# Mutating a minibinder against glucose-1-phosphate thymidylyltransferase

The target is bacterial glucose-1-phosphate thymidylyltransferase: MKGIILAGGSGTRLYPITKSISKQLVPVYDKPMIYYPLTTLIYSGINEIAIISTPKDLPAFEELLGNGQKYGCKFTYLVQEVPNGLAQAFVIAEDFIGQDKVCLVLGDNIFQMKINNLRDCQNVEGSIVFGYHVNDPQRYGVVEFDNDKNVISIEEKPKNPKSNYAIPGLYFYDNSILEVAKNLKPSKRGEYEITDVNKHYLENKRLKVKLLGRGTVWLDTGTFDSLMQANNYVEVIEKRQGRKIGCIEEASYRMGLIDKSQLHDLAKELLNSGYGKYLLSI

The starting binder is: GVRAQLREFRRRLRRRSTREELARLMLRFLRRLHREYGSADLSGAIQAETADVAAQMQRAYLRAWQAF

A model of the two together, with the target as the first chain:
Amino acid sequence: MKGIILAGGSGTRLYPITKSISKQLVPVYDKPMIYYPLTTLIYSGINEIAIISTPKDLPAFEELLGNGQKYGCKFTYLVQEVPNGLAQAFVIAEDFIGQDKVCLVLGDNIFQMKINNLRDCQNVEGSIVFGYHVNDPQRYGVVEFDNDKNVISIEEKPKNPKSNYAIPGLYFYDNSILEVAKNLKPSKRGEYEITDVNKHYLENKRLKVKLLGRGTVWLDTGTFDSLMQANNYVEVIEKRQGRKIGCIEEASYRMGLIDKSQLHDLAKELLNSGYGKYLLSI
Amino acid sequence: GVRAQLREFRRRLRRRSTREELARLMLRFLRRLHREYGSADLSGAIQAETADVAAQMQRAYLRAWQAF
Repeated sequence: MKGIILAGGSGTRLYPITKSISKQLVPVYDKPMIYYPLTTLIYSGINEIAIISTPKDLPAFEELLGNGQKYGCKFTYLVQEVPNGLAQAFVIAEDFIGQDKVCLVLGDNIFQMKINNLRDCQNVEGSIVFGYHVNDPQRYGVVEFDNDKNVISIEEKPKNPKSNYAIPGLYFYDNSILEVAKNLKPSKRGEYEITDVNKHYLENKRLKVKLLGRGTVWLDTGTFDSLMQANNYVEVIEKRQGRKIGCIEEASYRMGLIDKSQLHDLAKELLNSGYGKYLLSI
Repeated sequence: GVRAQLREFRRRLRRRSTREELARLMLRFLRRLHREYGSADLSGAIQAETADVAAQMQRAYLRAWQAF
């Protein structure tokens, strides 16, 4: 399975600062934002990852992350010239995906969830997405269930949501996604919508929706308020538990992509920080 | 005002700082801008100066993640 991080978009909700900076390189507590979706992919069992961003922002991601070898990964950098919808990620990444299954994660989404919920998605046939209970479902794609927990409908940003179950920015597909994305028609707003992809799988009875329980955290950073909430969450958990969230070096070690000697070599480069000392302690 | 705050943030960027200190500085800057501006109705000159300070902060922060 290959992974894609979509780290594109104008970041207009954080304007004016996003004129001069890349949103997914803004810190969440102590780490660049992109570290959190990278960790999600690594815990999903994915070590071949494409990072898709704008021409303006992509060089900074490449400078920060390199080719991925130090993490036991392979990073590929792909350009999205125009922010024309999330589903275009699969068109851009077609050669990268090849014949593999693929996971797409949004570069501004933070997940803290059981690893088995991620690893079980490696066996996707069609599409697997998640349902997460929120108070403001109208901001997102919304999934409706019948009394037997069967999926009835999916609606993008509905004015009158049929449930409180939002679909987070984490999507698993088999290789059929390449054909689905190529044949997708633009929405009324002129974008190639991920919700329309998921509707296609629903209509063909190839969509699975995994419900996330109360112990799972999904945070987006699309607004100043949500960014500050994500910062507070990470700080509280890390200080309380003494364990880092979004630590890609730790994820690589725990998933067997690097050994303890390689982990300690990474830590030596960071010994002037609490981060490096943390890596030595695990 | 805003320009005085921008000068203060520039002064703090000239200090040697840990990656954690730079992350806190950048988040403090973002929080201050959010509280002070409240909207997108900033003058072009203030927007340009703000963007320049933000770019300097991001470069300093990312260098702290790359430099040993």

All structures and binding effects described here are computed, not observed in experiments.

## Trial 1: L33→M + A51→K

If L33→M + A51→K go into the starting binder, our reference, is the complex predicted to be more or less stable?

Less stable, so the reference is unchanged. L33, in the binder's second helix, only grazes the target's I17, while A51, in the third helix, hydrogen-bonds through its backbone to the target's S20. The variant has no reliable modelled pose, so its contacts are unknown. A long, charged lysine may fit poorly where the backbone comes so close to the target, but this trial cannot separate the two mutations.

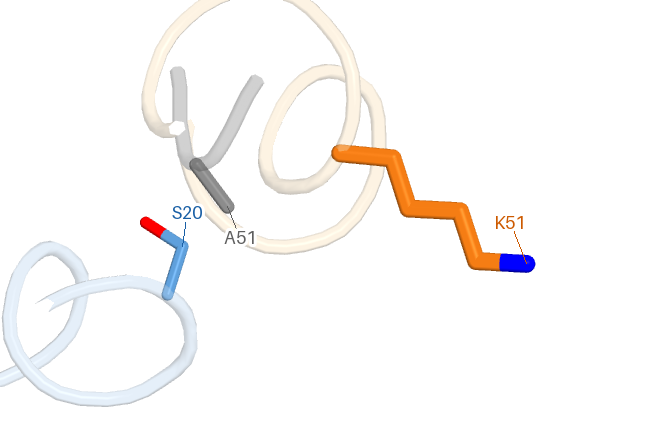
A51→K beside the target's S20, with the variant laid onto the earlier pose, the old side chain in gray, the new one in orange and target residues in blue. Throughout, dashed lines are the polar contacts of just the one model drawn; some don't hold up in repeat predictions, and the text doesn't count them.

## Trial 2: L30→A

Does L30→A make a better, worse or equivalent binder in the prediction?

A worse one, and it is dropped. L30 in the binder's second helix packs against the target's I17 and F224, both hydrophobic. With alanine there, no convincing placement of the binder emerges. This mutation comes alone, so the loss belongs to it, probably because a methyl group cannot fill the space that leucine occupies against those side chains.

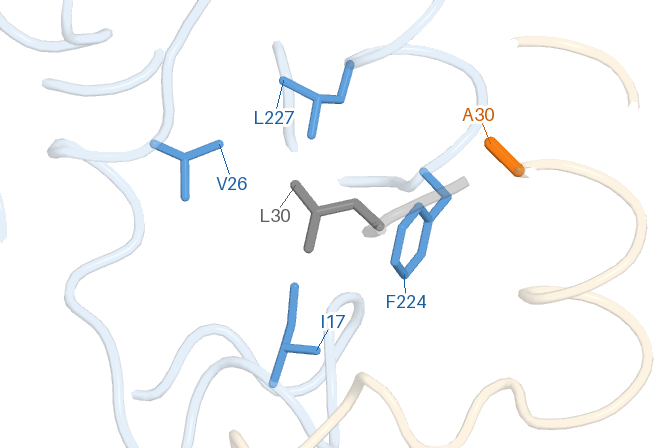
L30→A laid onto the earlier pose, with the target's I17, V26, F224 and L227.

## Trial 3: W65→M

Does W65→M send predicted binding up or down, or leave it flat?

Up, and this variant becomes the reference. W65 in the binder's third helix lies against the target's K31, P32, Y35, L64 and Y275. Methionine keeps P32, Y35 and L64 and gives up the others. Elsewhere, the binder's R19 now meets the target's Y275, and the binder's Q58 reaches the target's L25. A flexible hydrophobic side chain may let the helices settle more comfortably than the rigid indole ring does, even though it touches less of the target itself.

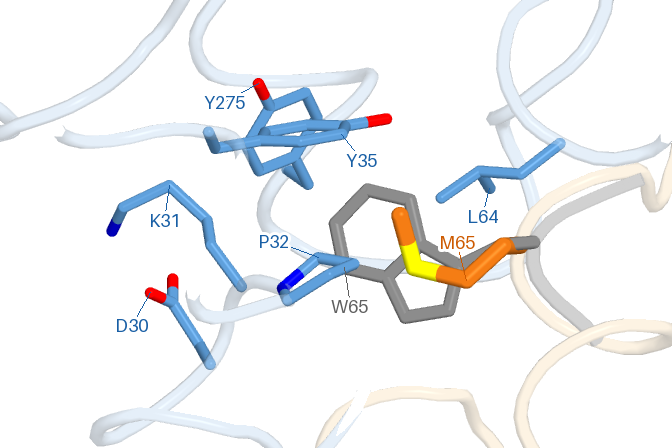
W65→M among the target's D30, K31, P32, Y35, L64 and Y275.

## Trial 4: Y61→M + Q66→V

Going by the predictions, should Y61→M + Q66→V be avoided?

Yes, computed binding drops, and the reference stays. Both positions are in the binder's third helix. Y61 rests on the target's P27 and P32, and Q66 lies against the target's E63 and hydrogen-bonds to its backbone. The variant cannot be placed with confidence. Methionine lacks the flat ring that often packs well on proline, and valine has no hydrogen-bonding side chain and favors helices less. Either change could be responsible.

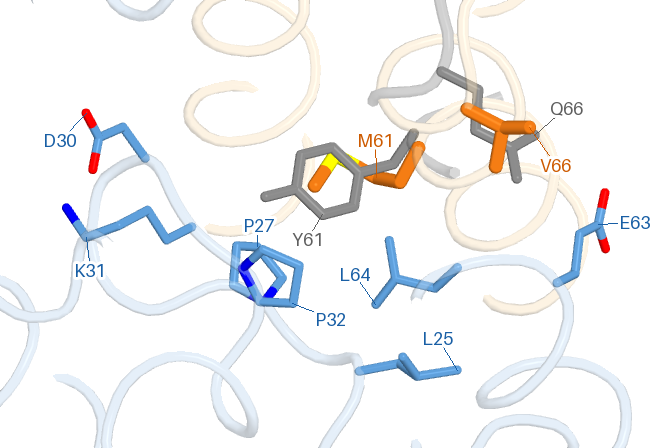
Y61→M + Q66→V, with the target's L25, P27, D30, K31, P32, E63 and L64.

## Trial 5: L33→E + F68→Y

Is L33→E + F68→Y expected to hurt the binder's grip on the target?

Yes, it is predicted to weaken it greatly, and neither mutation is kept. In the current reference, the binder's L33 packs on the target's I17, while F68, at the binder's tip, just brushes the target's E269. No trustworthy pose is found for the variant. Putting a carboxylate against isoleucine seems the likelier problem, since the charge would lose water without gaining a partner, but the tyrosine is not tested alone.

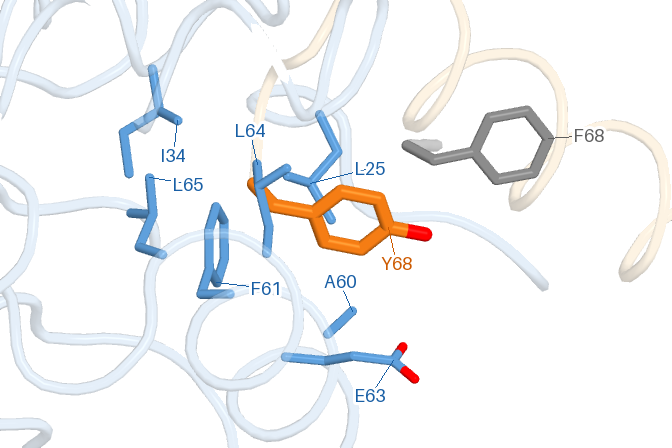
F68→Y laid onto the earlier pose, with the target's L25, I34, A60, F61, E63, L64 and L65.

## Trial 6: Q47→S + L62→K

I need a binder predicted to be at least as good as the reference. Does Q47→S + L62→K clear that bar?

No, it falls far short, and the reference stands. In the binder's third helix, Q47 touches the target's P16, and L62 sits against the target's L25 and L64. The variant's position on the target is too uncertain to read contacts from. Lysine plausibly spoils the leucine cluster by bringing a charge into it, though the shorter serine may add to the loss.

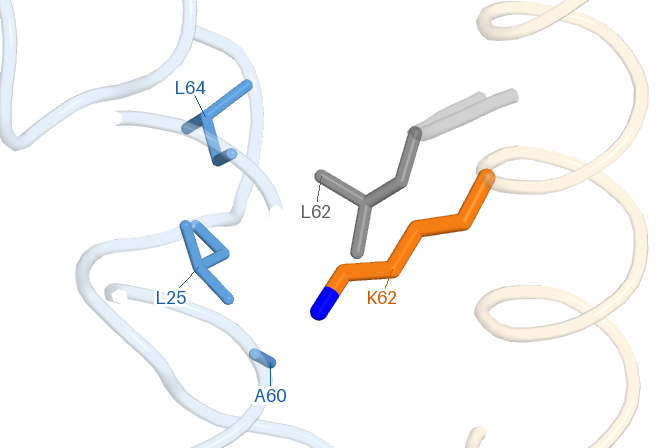
L62→K laid onto the earlier pose, with the target's L25, A60 and L64.

## Trial 7: Y61→F + A67→G

With Y61→F + A67→G in the binder, is the modelled complex more or less stable?

More stable, and both mutations enter the reference. At binder position 61, phenylalanine preserves tyrosine's packing on the target's P27 and P32 and adds contact with the target's K31. Position 67, in the binder's tail, only skims the target's E269 and L270, whether it is alanine or glycine. The contacts suggest that the ring is what matters at 61 and may sit more snugly without its hydroxyl, although glycine could share the credit.

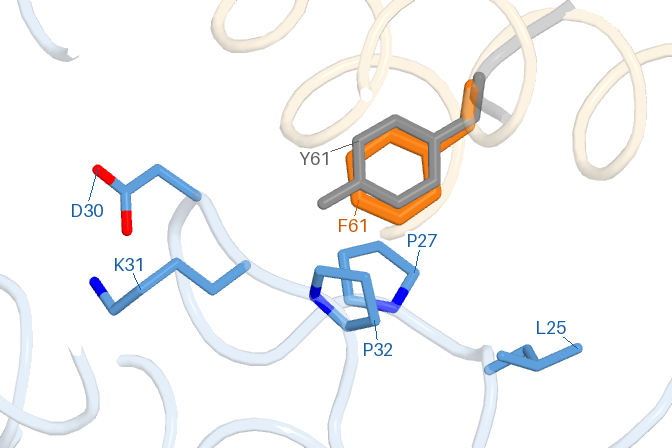
Y61→F, with the target's L25, P27, D30, K31 and P32.

## Trial 8: L33→M + Q66→R

How is L33→M + Q66→R predicted to compare with the reference: better, worse or equivalent?

Better, so the pair is carried forward. The binder's M33 packs on the target's I17 just as leucine does. The binder's R66 stays against the target's E63 and replaces glutamine's hydrogen bond to that residue's backbone with a salt bridge. The charge pairing is a plausible source of the gain, though it is not isolated. Methionine is evidently tolerated at 33 here, which points suspicion for trial 1 toward A51→K.

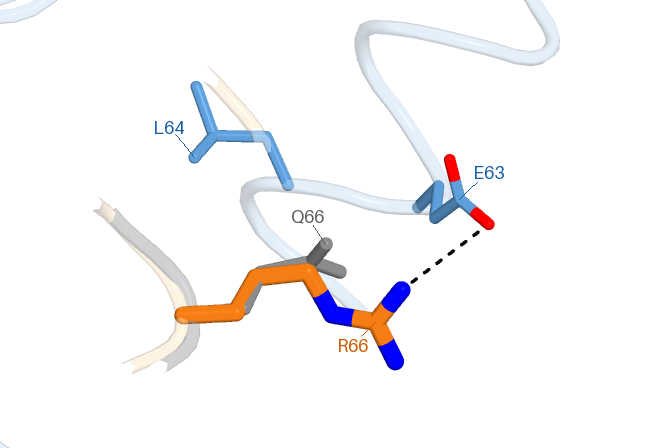
Q66→R next to the target's E63 and L64.

## Trial 9: E20→R + L27→A

Up, down or flat: what does E20→R + L27→A do to computed binding?

Down, by a large margin, so both are discarded. E20, in the binder's second helix, touches the target's S273 and hydrogen-bonds to the backbone of G274 and Y275, despite lying near the target's like-charged D30. Arginine abandons these contacts to pack on the target's Y29 and form a salt bridge with its E235. Meanwhile, the binder's L27 packs on the target's P27 and N231, whereas alanine barely reaches the target's M228 and N231.

The binder's R31 and F61 gain contacts with the target's M228 and D30, respectively, and its R19 loses the target's S273. The gains, salt bridge included, apparently cannot make up for the lost hydrogen bonds and leucine packing.

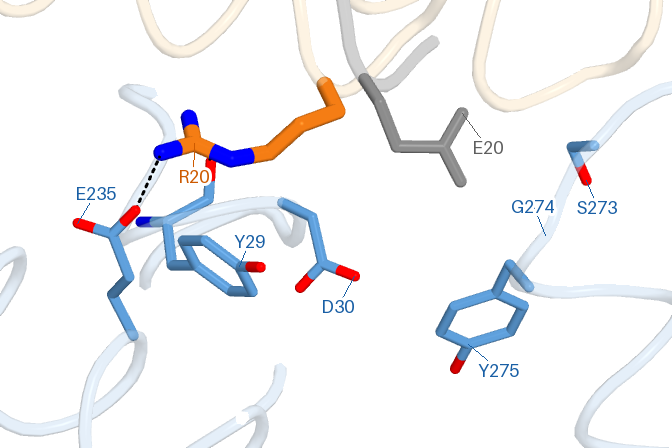
E20→R, with the target's Y29, D30, E235, S273, G274 and Y275.

## Trial 10: E20→H + L30→F

Do the predictions advise against E20→H + L30→F?

Yes, expected binding falls sharply, and the reference is retained. The mutations replace the binder glutamate that hydrogen-bonds to the backbone of the target's G274 and Y275, and the binder leucine that rests on the target's I17 and F224. No dependable pose results. Histidine is probably a poor substitute for a carboxylate, and phenylalanine may be the wrong shape for leucine's space. Together with trial 2, this hints that position 30 needs a close fit, though histidine alone could explain this loss.

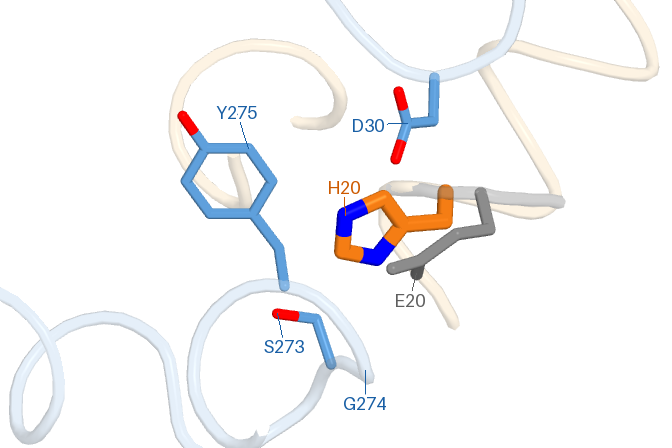
E20→H laid onto the earlier pose, with the target's D30, S273, G274 and Y275.

## Trial 11: H34→L + F61→L

Would H34→L + F61→L loosen the binder's modelled hold on the target?

Yes, severely, and the pair is rejected. Leucine at 34, in the binder's second helix, still meets the target's F224, as histidine does. Leucine at 61 keeps the target's P27 but loses K31 and P32, and the binder's M65 also loses the target's Y35. The visible damage centers on 61, suggesting that an aromatic ring spans this proline-flanked stretch better than an aliphatic side chain. That agrees with trial 4, although both trials include a second mutation.

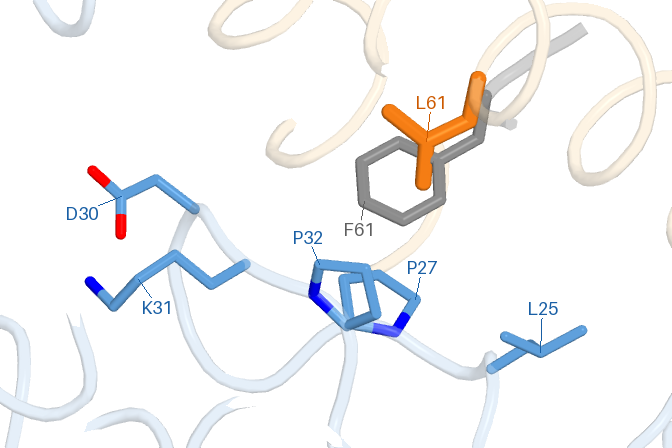
F61→L, with the target's L25, P27, D30, K31 and P32.

## Trial 12: R19→P

Does R19→P at least match the reference in predicted binding?

Yes, and it surpasses it, becoming the new reference. R19, near the start of the binder's second helix, packs on the target's S273 and Y275, and proline keeps only S273. Other contacts adjust: the binder's A23 gains the target's D30, its L27 gains the target's Y29, and its R66 adds a hydrogen bond to the backbone of the target's E63. The binder's E20 is no longer close to the target's negative D30, while the binder's M65 loses the target's L64.

Proline is often well accepted in a helix's first turn. It may steady this end of the helix and let the neighboring residues sit better.

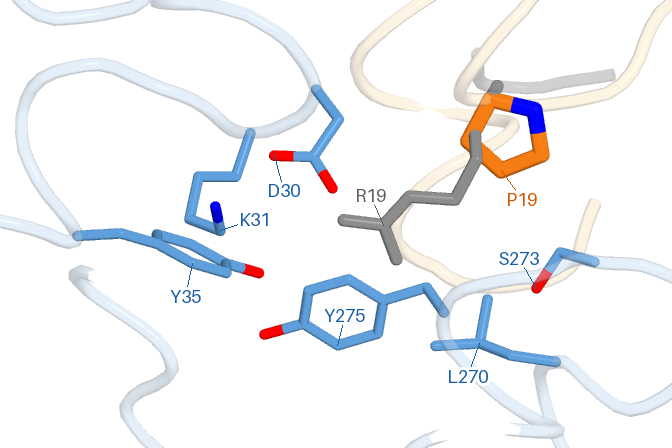
R19→P, with the target's D30, K31, Y35, L270, S273 and Y275.

## Trial 13: Q47→R + A55→Q

Is the complex expected to be more or less stable with Q47→R + A55→Q?

About equally stable, so the reference is not replaced. By now, binder position 47 has no lasting contact with the target, as either glutamine or arginine. A55, also in the third helix, lightly touches the target's S20 and I21. Glutamine there packs on S20, but the binder's Y37 loses the target's P16. These changes may offset each other, or both positions may be too peripheral to matter much.

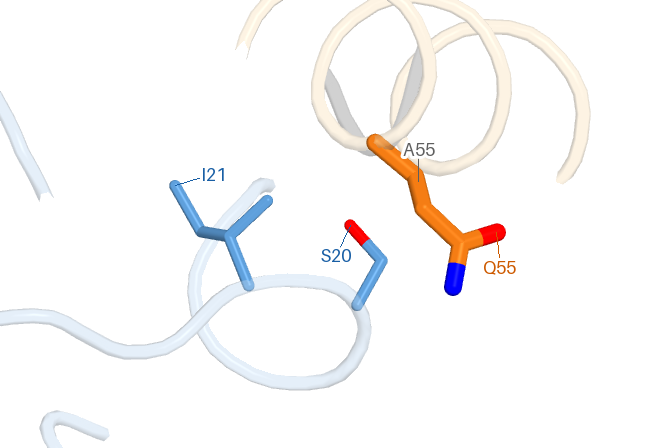
A55→Q beside the target's S20 and I21.

## Trial 14: E20→D + R66→E

Is the E20→D + R66→E variant computed to be a better, worse or equivalent binder?

Worse, and it is set aside. The shorter aspartate at binder position 20 touches the target's S273 and keeps the hydrogen bond to the G274 backbone, but it loses the bond to Y275 and lies near the target's negative D30. Glutamate at binder position 66 still packs on the target's E63 and L64, yet the salt bridge and backbone hydrogen bond to E63 give way to a meeting of like charges. Both mutations trade a polar contact for likely repulsion, so both may contribute.

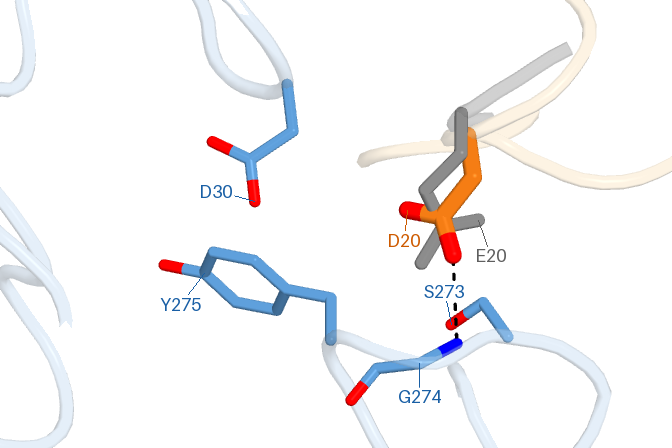
E20→D, with the target's D30, S273, G274 and Y275.

## Trial 15: E20→P + A55→V

With E20→P + A55→V, is predicted binding up, down or flat?

Down, and the reference holds. Proline at binder position 20 cannot make glutamate's hydrogen bonds to the target's G274 and Y275, and it lies on the target's Y29 and D30 instead. Valine at binder position 55 only grazes the target's I21.

The binder also shifts. Its P19 moves from the target's S273 to D30, and its A23 from the target's D30 to Y29. Its L27 loses the target's P27, while its R24 gains a salt bridge with the target's E235. As in trial 9, a bridge to E235 comes with a net loss, which suggests that the glutamate's hydrogen bonds help hold this helix in a better position.

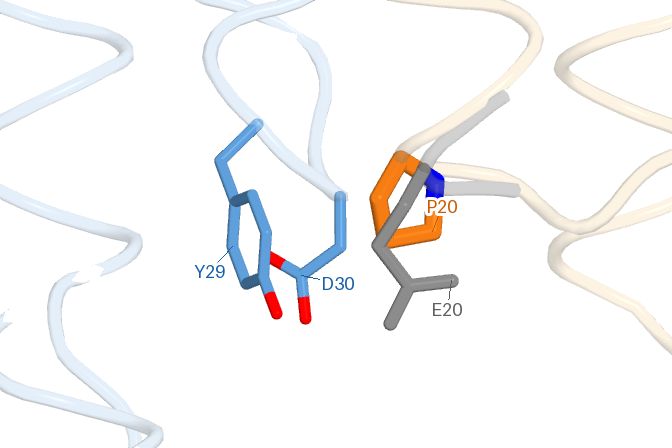
E20→P, with the old binder laid onto the new pose and the target's Y29 and D30 drawn.

## What this target wants from a binder

The best design comes from trial 12 and carries R19→P + L33→M + Y61→F + W65→M + Q66→R + A67→G. It is predicted to bind far better than the starting design, with a confidently modelled interface.

Its sequence is: GVRAQLREFRRRLRRRSTPEELARLMLRFLRRMHREYGSADLSGAIQAETADVAAQMQRAFLRAMRGF

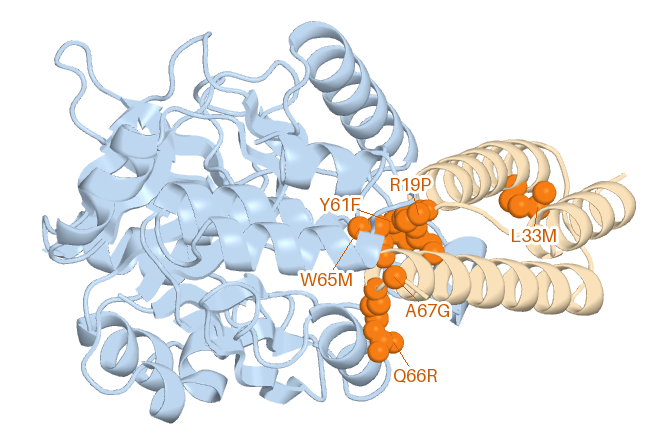
The final complex, with the target in pale blue, the binder in pale orange and the side chains that differ from the start as orange spheres.

Along the binder's second helix, the predictions favor proline at 19 and glutamate at 20, which reaches the backbone of the target's G274 and Y275. Every variant that replaces this glutamate fares worse, though each has another mutation too. A nonpolar face follows: the binder's A23, M26 and L27 cover the target's P27, and its L30 and M33 cover the target's I17. The binder's R31 and H34 lie on the target's F224, and its Y37 on the target's P16.

Along the third helix, the predictions favor keeping the small A51, whose backbone bonds to the target's S20, and retain Q58, which bonds to the backbone of the target's S22. They prefer an aromatic ring at 61 across the target's P27, K31 and P32, and leucine at 62 against the target's L25 and L64. Methionine does better than tryptophan at 65, by the target's P32 and Y35, and arginine at 66 suits the target's E63. Binder positions 47 and 55 appear to matter less.

The predictions argue against shrinking the binder's L30 and, less directly because the mutations come in pairs, against shrinking L27, removing the ring at 61, placing a charge at 33, 51 or 62, or setting an acid opposite the target's E63. They do not reward size for its own sake: both mutations that improve the design on their own give a smaller side chain, and in both cases other binder residues gain contacts with the target.